Mutating a minibinder against an HxlR family transcriptional regulator

The target was an HxlR family transcriptional regulator from Desulfovibrionaceae, or possibly one domain of it.

Target sequence: MLRVCAMKRLAGKEYHCFYELALDLVGGKWKPIILYHLALCGRLRFGELRRTISAVSERMLARQLKELEADGLILREAHAEVPPRVDYTLTPIGRKIIPALLALRRFGMDYEDFLGGRDLFASDEYESREDPVVVDGVVEMPKDRGACCGADRGTGGEAD

Starting binder sequence: MYTTEVDPYYDEDRDTYVYIVWLLDEDDRILSFGIVRRPNPLPKDTELTAELDEDGKLIIRLVPAEN

Backbone model:
């Protein structure tokens, strides 16, 4: 199913190099950020993604998730309950971009150092300079991070 | 030729039921989409449909579901 849908979306497209293909799939502002948070948190609902990526609009998030799903990079699971619950997770092929996203993030840290530690972030308290630990393709959350995969009401942090 | 897909979710912050209505071409590319927000779930035995009018505007309708 995922491969067939992705093949349809790529039908008739011509690429000149692997970078062009990769950027077509995961390029832009929001797709790398969405994929990173799914790797960090494992499973997120639409509302949790919207709250975690507060700068993205509901309409933009919906479009980005639909495209990622159609390209087979994430899995959308709709649970038949009331109220309805929809979960997003990375697919196996979607996980393969994560090392590259971590490298991209590290370049951001290096560039900030190049500028002499200039403050470029809206809140330094939420932007950790530590990378998540990746063990056998599984991303583990750093121990000193705040909760990004929990209820948003009154339980933002975790004690060690 | 196009198809309609509907992705529901519950917006806890607004206490509303949200339906993202997609209009997709035969290659699953997004032609258009809209967001329908309701205080209650869709009425039983109903569904949302989508089409483009003659001006290319997205029209979403709540219709009886096929029995």
């Amino acid at each position: 199913m995922l491969r067939v849908c992705a093949m349809k979306r790529l039908a008739g497209k011509e690429y000149h190099c692997f970078y062009e293909l990769a950027l077509d799939l995961v390029g832009g502002k929001w797709k790398p950020i969405i994929l990173y948070h799914l790797a960090l948190c494992g499973r997120l609902r639409f509302g949790e993604l919207r709250r975690t990526i507060s700068a993205v609009s509901e309409r933009m998030l919906a479009r980005q998730l639909k495209e990622l799903e159609a390209d087979g990079l994430i899995l959308r699971e709709a649970h038949a309950e009331v109220p309805p619950r929809v979960d997003y997770t990375l697919t196996p092929i979607g996980r393969k971009i994560i090392p590259a996203l971590l490298a991209l993030r590290r370049f951001g840290m290096d560039y900030e150092d190049f500028l002499g530690g200039r403050d470029l972030f809206a809140s330094d308290e939420y932007e950790s300079r530590e990378d998540p630990v990746v063990v056998d393709g599984v991303v583990e959350m750093p121990k000193d991070r705040g909760a990004c995969c929990g209820a948003d009401r009154g339980t933002g942090g975790e004690a060690d | 030729m196009y198809t309609t897909e509907v992705d529901p979710y519950y917006d806890e912050d607004r206490d509303t039921y949200v339906y993202i209505v997609w209009l997709l071409d035969e290659d699953d590319r997004i032609l258009s989409f809209g967001i329908v927000r309701r205080p209650n779930p869709l009425p039983k035995d109903t569904e949302l449909t989508a089409e483009l009018d003659e001006d290319g505007k997205l029209i979403i309708r709540l219709v009886p579901a096929e029995n």

All structures and changes in binding described here were computed, and none was checked by experiment.

1. The first mutant, E26M, replaced a binder loop glutamate that only grazed target K8. It scored below the starting design, which remained the current lead. Methionine made the same marginal contact, so the contacts did not explain the loss.

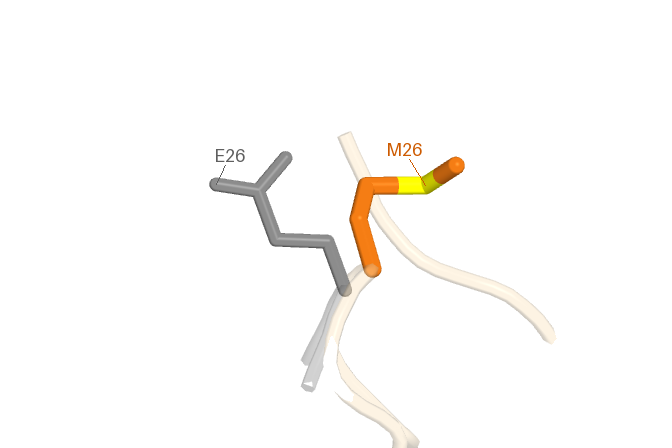
E26M, with no target residue near enough to draw; close-ups show old side chains in gray, new ones in orange and target residues in blue. Only one of the repeated predictions is pictured each time, with dashes for its possible hydrogen bonds; a bond that most other predictions lack is treated as absent in the text.

2. Y9P, E12D and G34Y came together. Binder Y9 had rested against target F46 and hydrogen-bonded to R50 and E58, E12 had formed a salt bridge with target R45, and G34 had brushed target R59. The mutant was a far poorer predicted binder and was dropped. It had no reliable modelled pose. Proline may have disrupted the first strand, but its effect was not isolated.

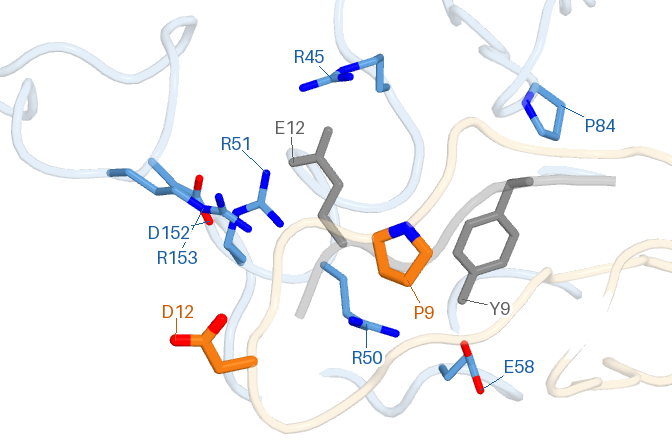
Y9P and E12D, overlaid on the earlier pose, with target residues including R45, R50 and E58.

3. D7Q, R29D and I35E each altered a charge. Binder D7 had paired with target K66 and R76, R29 had hydrogen-bonded to the target backbone at R9 and A11, and I35 had lain against target E58 and R59. The set was predicted to diminish binding sharply and was not kept. No dependable complex emerged, perhaps because salt bridges were lost while an acid was placed beside target E58.

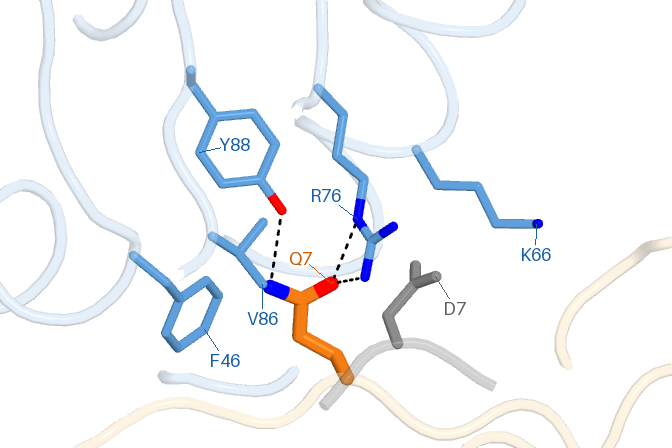
D7Q with target F46, K66, R76, V86 and Y88.

4. E5R reversed a charge paired with target K66, and Y17E replaced a second-strand ring lying on target P83 and P84. This mutant underperformed badly in silico, leaving the current lead in place. Its position on the target was uncertain. Repulsion from the lysine and loss of aromatic packing against the prolines were both plausible causes.

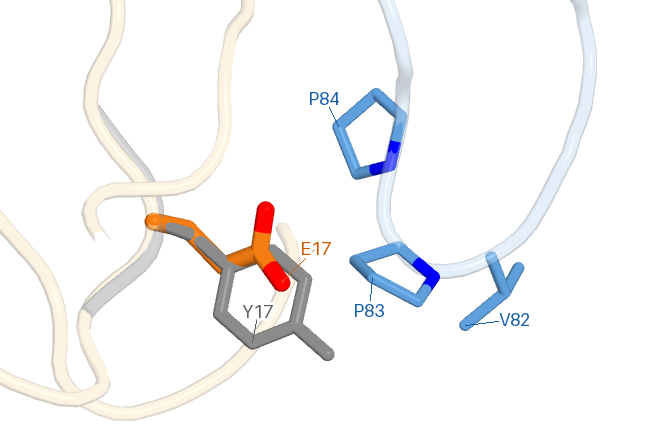
Y17E, overlaid on the earlier pose, with target V82, P83 and P84.

5. D11L, D27Q and D28N removed three binder aspartates. D11 had bridged to target R50 while sitting near E58, and loop residues D27 and D28 had skimmed the target around K8 and R9. The mutant scored far below the current lead and was discarded. It could not be placed reliably, possibly because less negative charge suited this basic surface poorly.

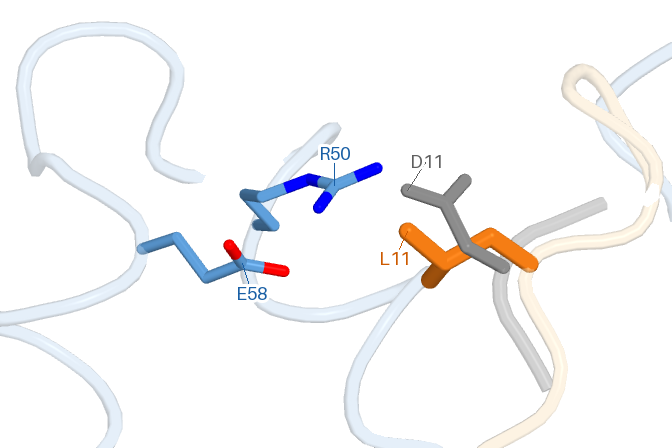
D11L, overlaid on the earlier pose, with target R50 and E58.

6. D28N was next paired with I30V in the same loop. D28 had lightly touched target C5, K8 and R9, while I30 had nestled against target R63 and K66. The mutant was predicted to bind much more weakly and was set aside. No convincing pose was found. Valine may have been too short to keep the packing, although D28N could also have been responsible.

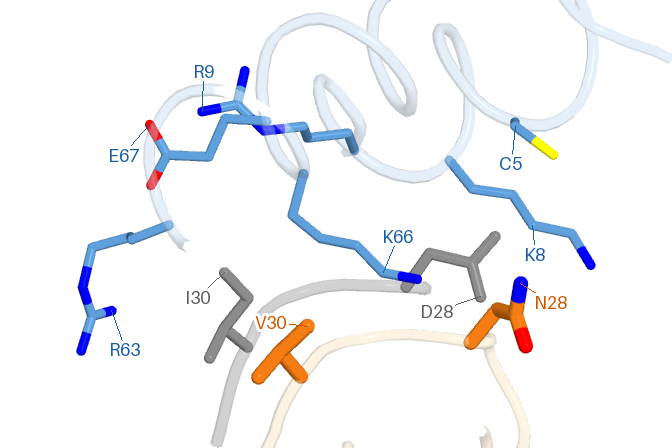
I30V and D28N with target C5, K8, R9, R63, K66 and E67.

7. I35F alone changed the third-strand residue lying against target E58 and R59. It outperformed the starting design in silico and became the current lead. Phenylalanine kept both partners, although binder I20 eased away from target A62. The broader ring probably covered the aliphatic parts of those two charged side chains better.

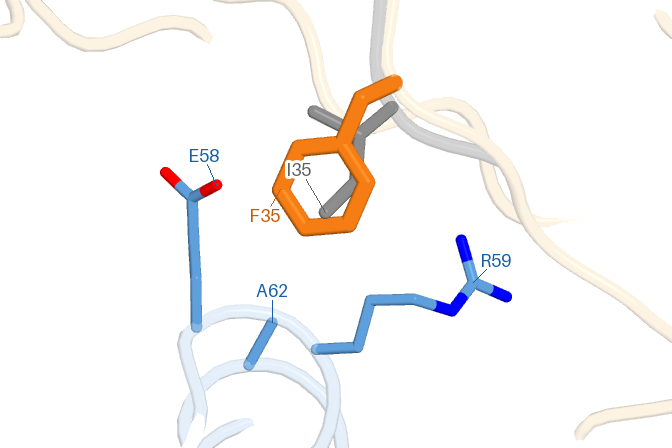
I35F with target E58, R59 and A62.

8. E5H, D13P and I20V were tried on that background. Binder E5 and D13 had formed salt bridges with target K66 and R51, respectively, and I20 had only just reached target A62. The mutant scored far lower and was not retained. With no trustworthy complex to inspect, lost charge pairing and a loop strained by proline remained guesses.

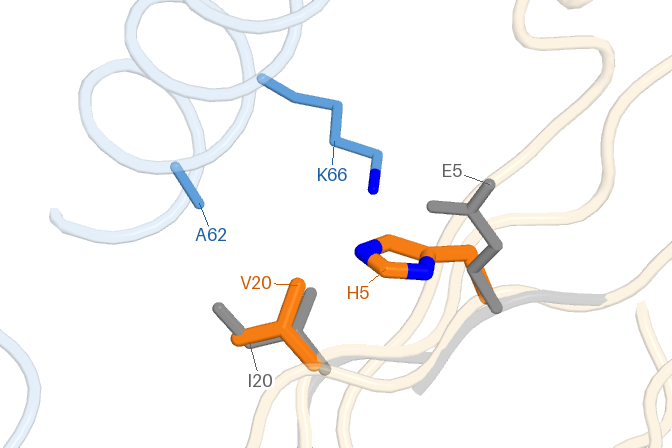
I20V and E5H, overlaid on the earlier pose, with target A62 and K66.

9. F35E put an acid in place of the ring covering target E58 and R59. It was predicted to diminish binding greatly, so F35 stayed. The mutant had no well-defined pose. Glutamate probably gave up nonpolar packing and was repelled by target E58, which would also fit the result of mutant 3.

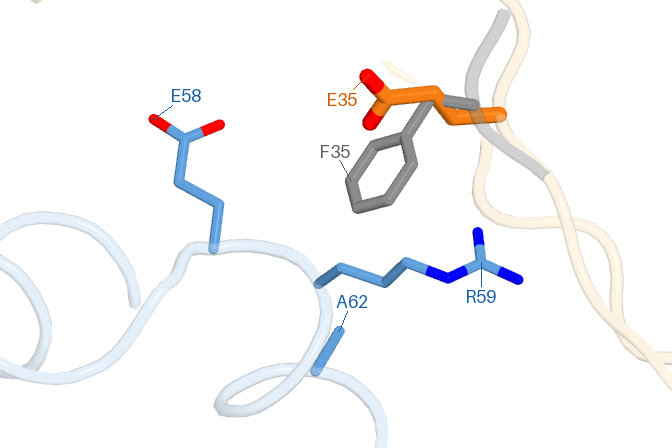
F35E with target E58, R59 and A62.

10. D27N and S32D in effect moved a negative charge from a loop to the third strand. D27 had grazed target K8 and R9, and S32 had lacked a consistent partner. The pair was predicted to boost binding, and both mutations joined I35F in the current lead. D32 formed a salt bridge with target R59, while N27 brushed target K8, R9 and A11. The new bridge was a likely contributor, though neither mutation was tested alone.

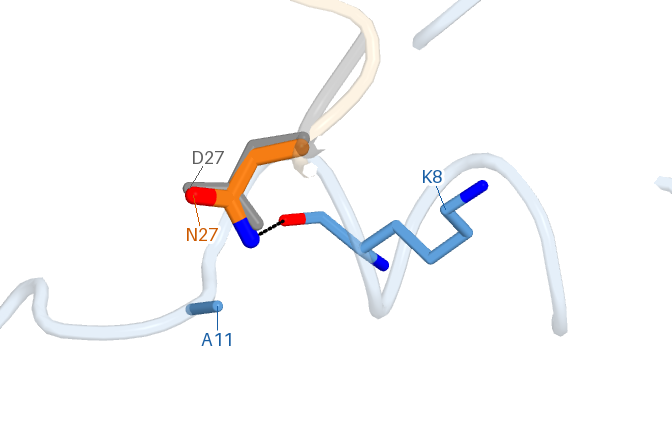
D27N with target K8 and A11.

11. Y10Q, F35Y and R37Y followed. Binder Y10 had leaned on target P83 and P84, F35 had covered target E58, R59 and A62, and R37 had paired with target E58. The mutant was a much poorer predicted binder and was dropped. Its binding geometry was unresolved, so lost proline packing, the added hydroxyl at position 35 and the missing salt bridge all remained suspects.

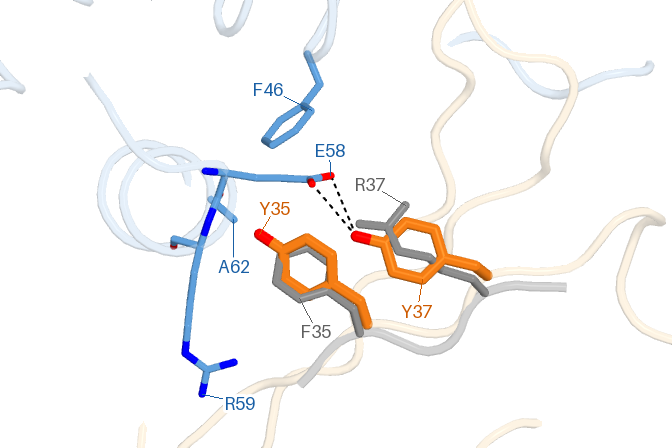
F35Y and R37Y with target F46, E58, R59 and A62.

12. V18M, W22F and F33L resized three hydrophobic strand residues. V18 had made no lasting contact, W22 had lain across target A62, R63 and K66, and F33 had met target R59 and R63, with a backbone hydrogen bond to R59. The mutant was predicted to bind more tightly and became the current lead. M18 reached target F46, F22 kept target A62 and K66, and L33 preserved its predecessor's contacts. Binder Y9 traded its hydrogen bond to target E58 for bonds to R76 and Y88 and settled against Y88, while F35 lost target A62. Better packing around target F46 and Y88 may have explained the gain, which belonged to the three mutations jointly.

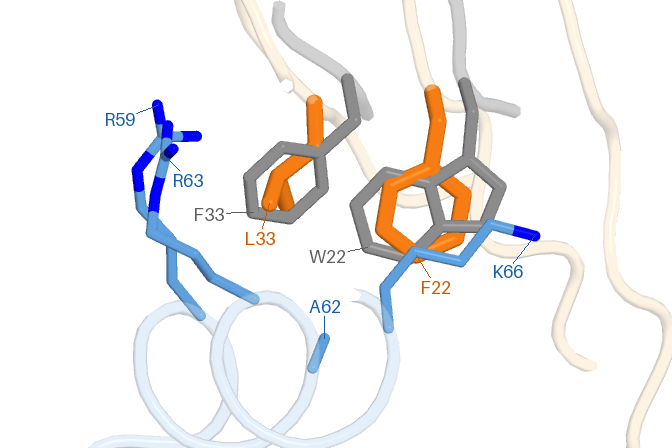
F33L and W22F with target R59, A62, R63 and K66.

13. R14H, M18L and I30Y came next. Binder R14 had bridged to target E58 near R50, M18 had rested on target F46, and I30 had contacted target R63 and K66, with a backbone hydrogen bond to R63. The mutant scored far below the current lead and was discarded. H14 only grazed target R50, L18 only grazed target F46 and E58, and Y30 kept just the packing against target R63. Binder L33 gained target A62, but P8 lost its backbone bond to target R76 and Y9 its packing against target Y88. The interface appeared to have loosened in several places at once.

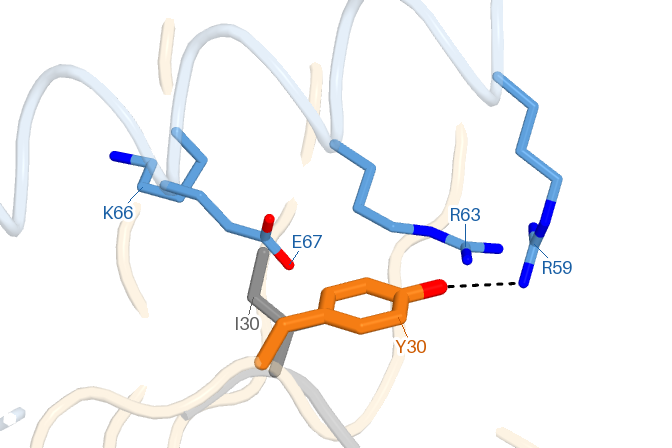
I30Y with target R59, R63, K66 and E67.

14. E5A and D13A removed acids paired with target K66 and with R50 and R51, respectively, while I20N replaced a side chain seated against target F46 and A62. The mutant underperformed heavily in silico and was not kept. No credible pose was obtained. Lost salt bridges and a polar amide on a nonpolar patch could both have contributed.

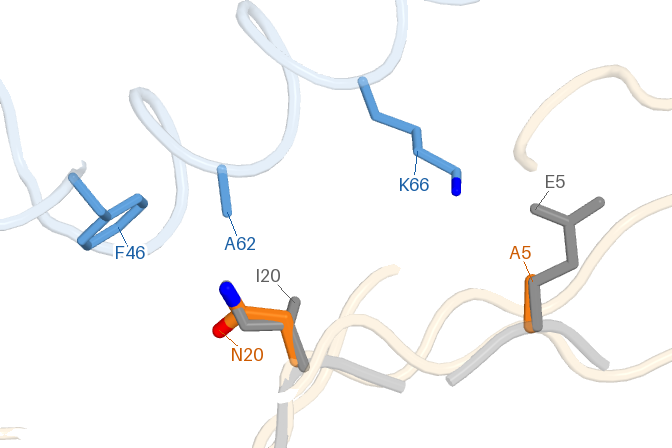
I20N and E5A, overlaid on the earlier pose, with target F46 and A62.

15. D13A was then made alone, at the loop aspartate that had bridged target R50 and R51 and pressed against R51. The mutant was predicted to bind far more weakly, so D13 stayed. Alanine made no persistent contact, suggesting that the acid anchored this loop to the arginine pair. Its loss may also have hurt mutants 8 and 14.

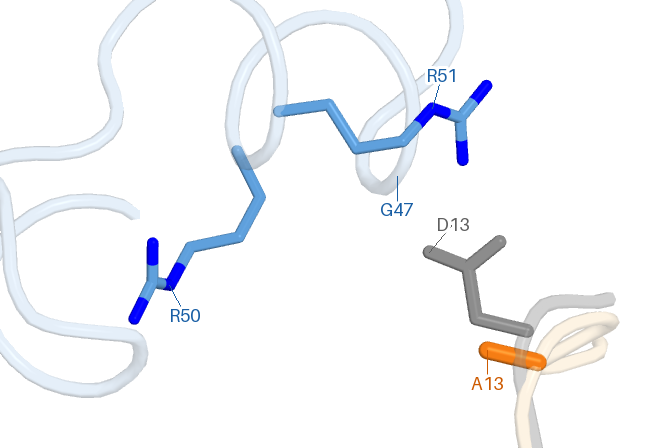
D13A with target G47, R50 and R51.

16. Y10F, F35L and R37S revisited the tyrosine on target P83 and P84, the ring on target E58 and R59, and the arginine paired with target E58. The mutant scored below the current lead and was set aside. F10 held only target P83, L35 kept both partners, and S37 had none. Binder Y9 also lost its hydrogen bonds to target R76 and Y88 and its packing against Y88. These losses probably added up.

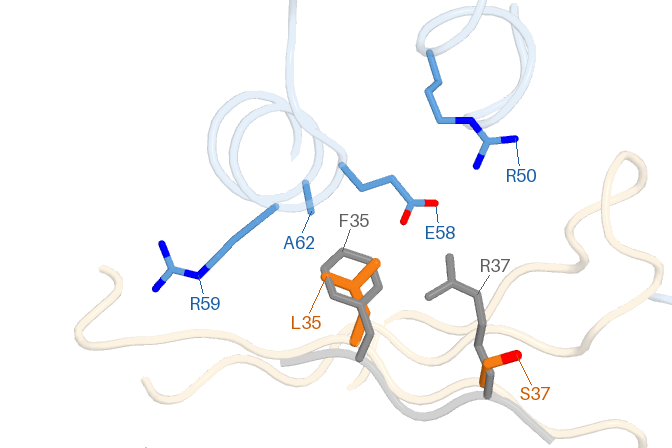
F35L and R37S with target R50, E58, R59 and A62.

17. D11S and E12D altered the acids paired with target R50 and R45, respectively, and F22P replaced the ring against target A62 and K66. Together they were predicted to diminish binding severely, and the current lead stood. The complex could not be modelled with confidence. Proline may have distorted the second strand, compounding the loss of charge pairing.

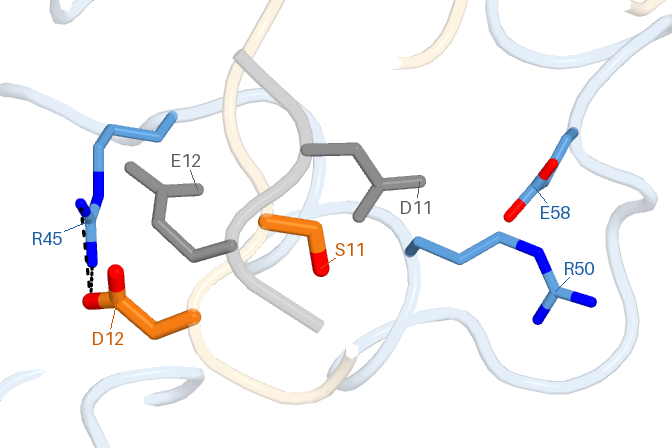
D11S and E12D with target R45, R50 and E58.

The best design overall was mutant 12, carrying V18M, W22F, D27N, S32D, F33L and I35F. It was a far better predicted binder than the starting design, and its interface was modelled with confidence.

Final binder sequence: MYTTEVDPYYDEDRDTYMYIVFLLDENDRILDLGFVRRPNPLPKDTELTAELDEDGKLIIRLVPAEN

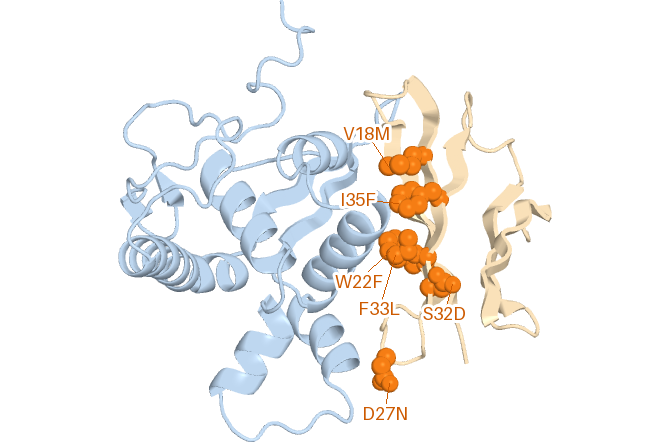
The final complex, with the target in pale blue, the binder in pale orange and side chains that differ from the start as orange spheres.

Against this largely basic site, the predictions favored well-placed acids around a hydrophobic strand face. Binder D13, facing target R50 and R51, had the clearest support among the acids because it was mutated alone. The final model also paired binder E5 and D7 with target K66, D11 with R50, E12 with R45, D28 with K8, and D32 with R59. The acidic target residue E58 was met by binder arginines at 14 and 37.

For packing, the predictions favored phenylalanine over isoleucine or glutamate at binder position 35, against target E58 and R59. Other preferences rested on combined mutations and modelled contacts: tyrosine at 9 against target F46, V86 and Y88, tyrosines at 10 and 17 against target P83 and P84, and nonpolar M18, I20, F22, I30 and L33 across target F46 and the helix bearing R59 to K66. The results argued most directly against removing the acid at 13 or adding one at 35. More tentatively, they argued against new prolines in the strands, polar replacements for packing residues, and breaking several salt bridges at once.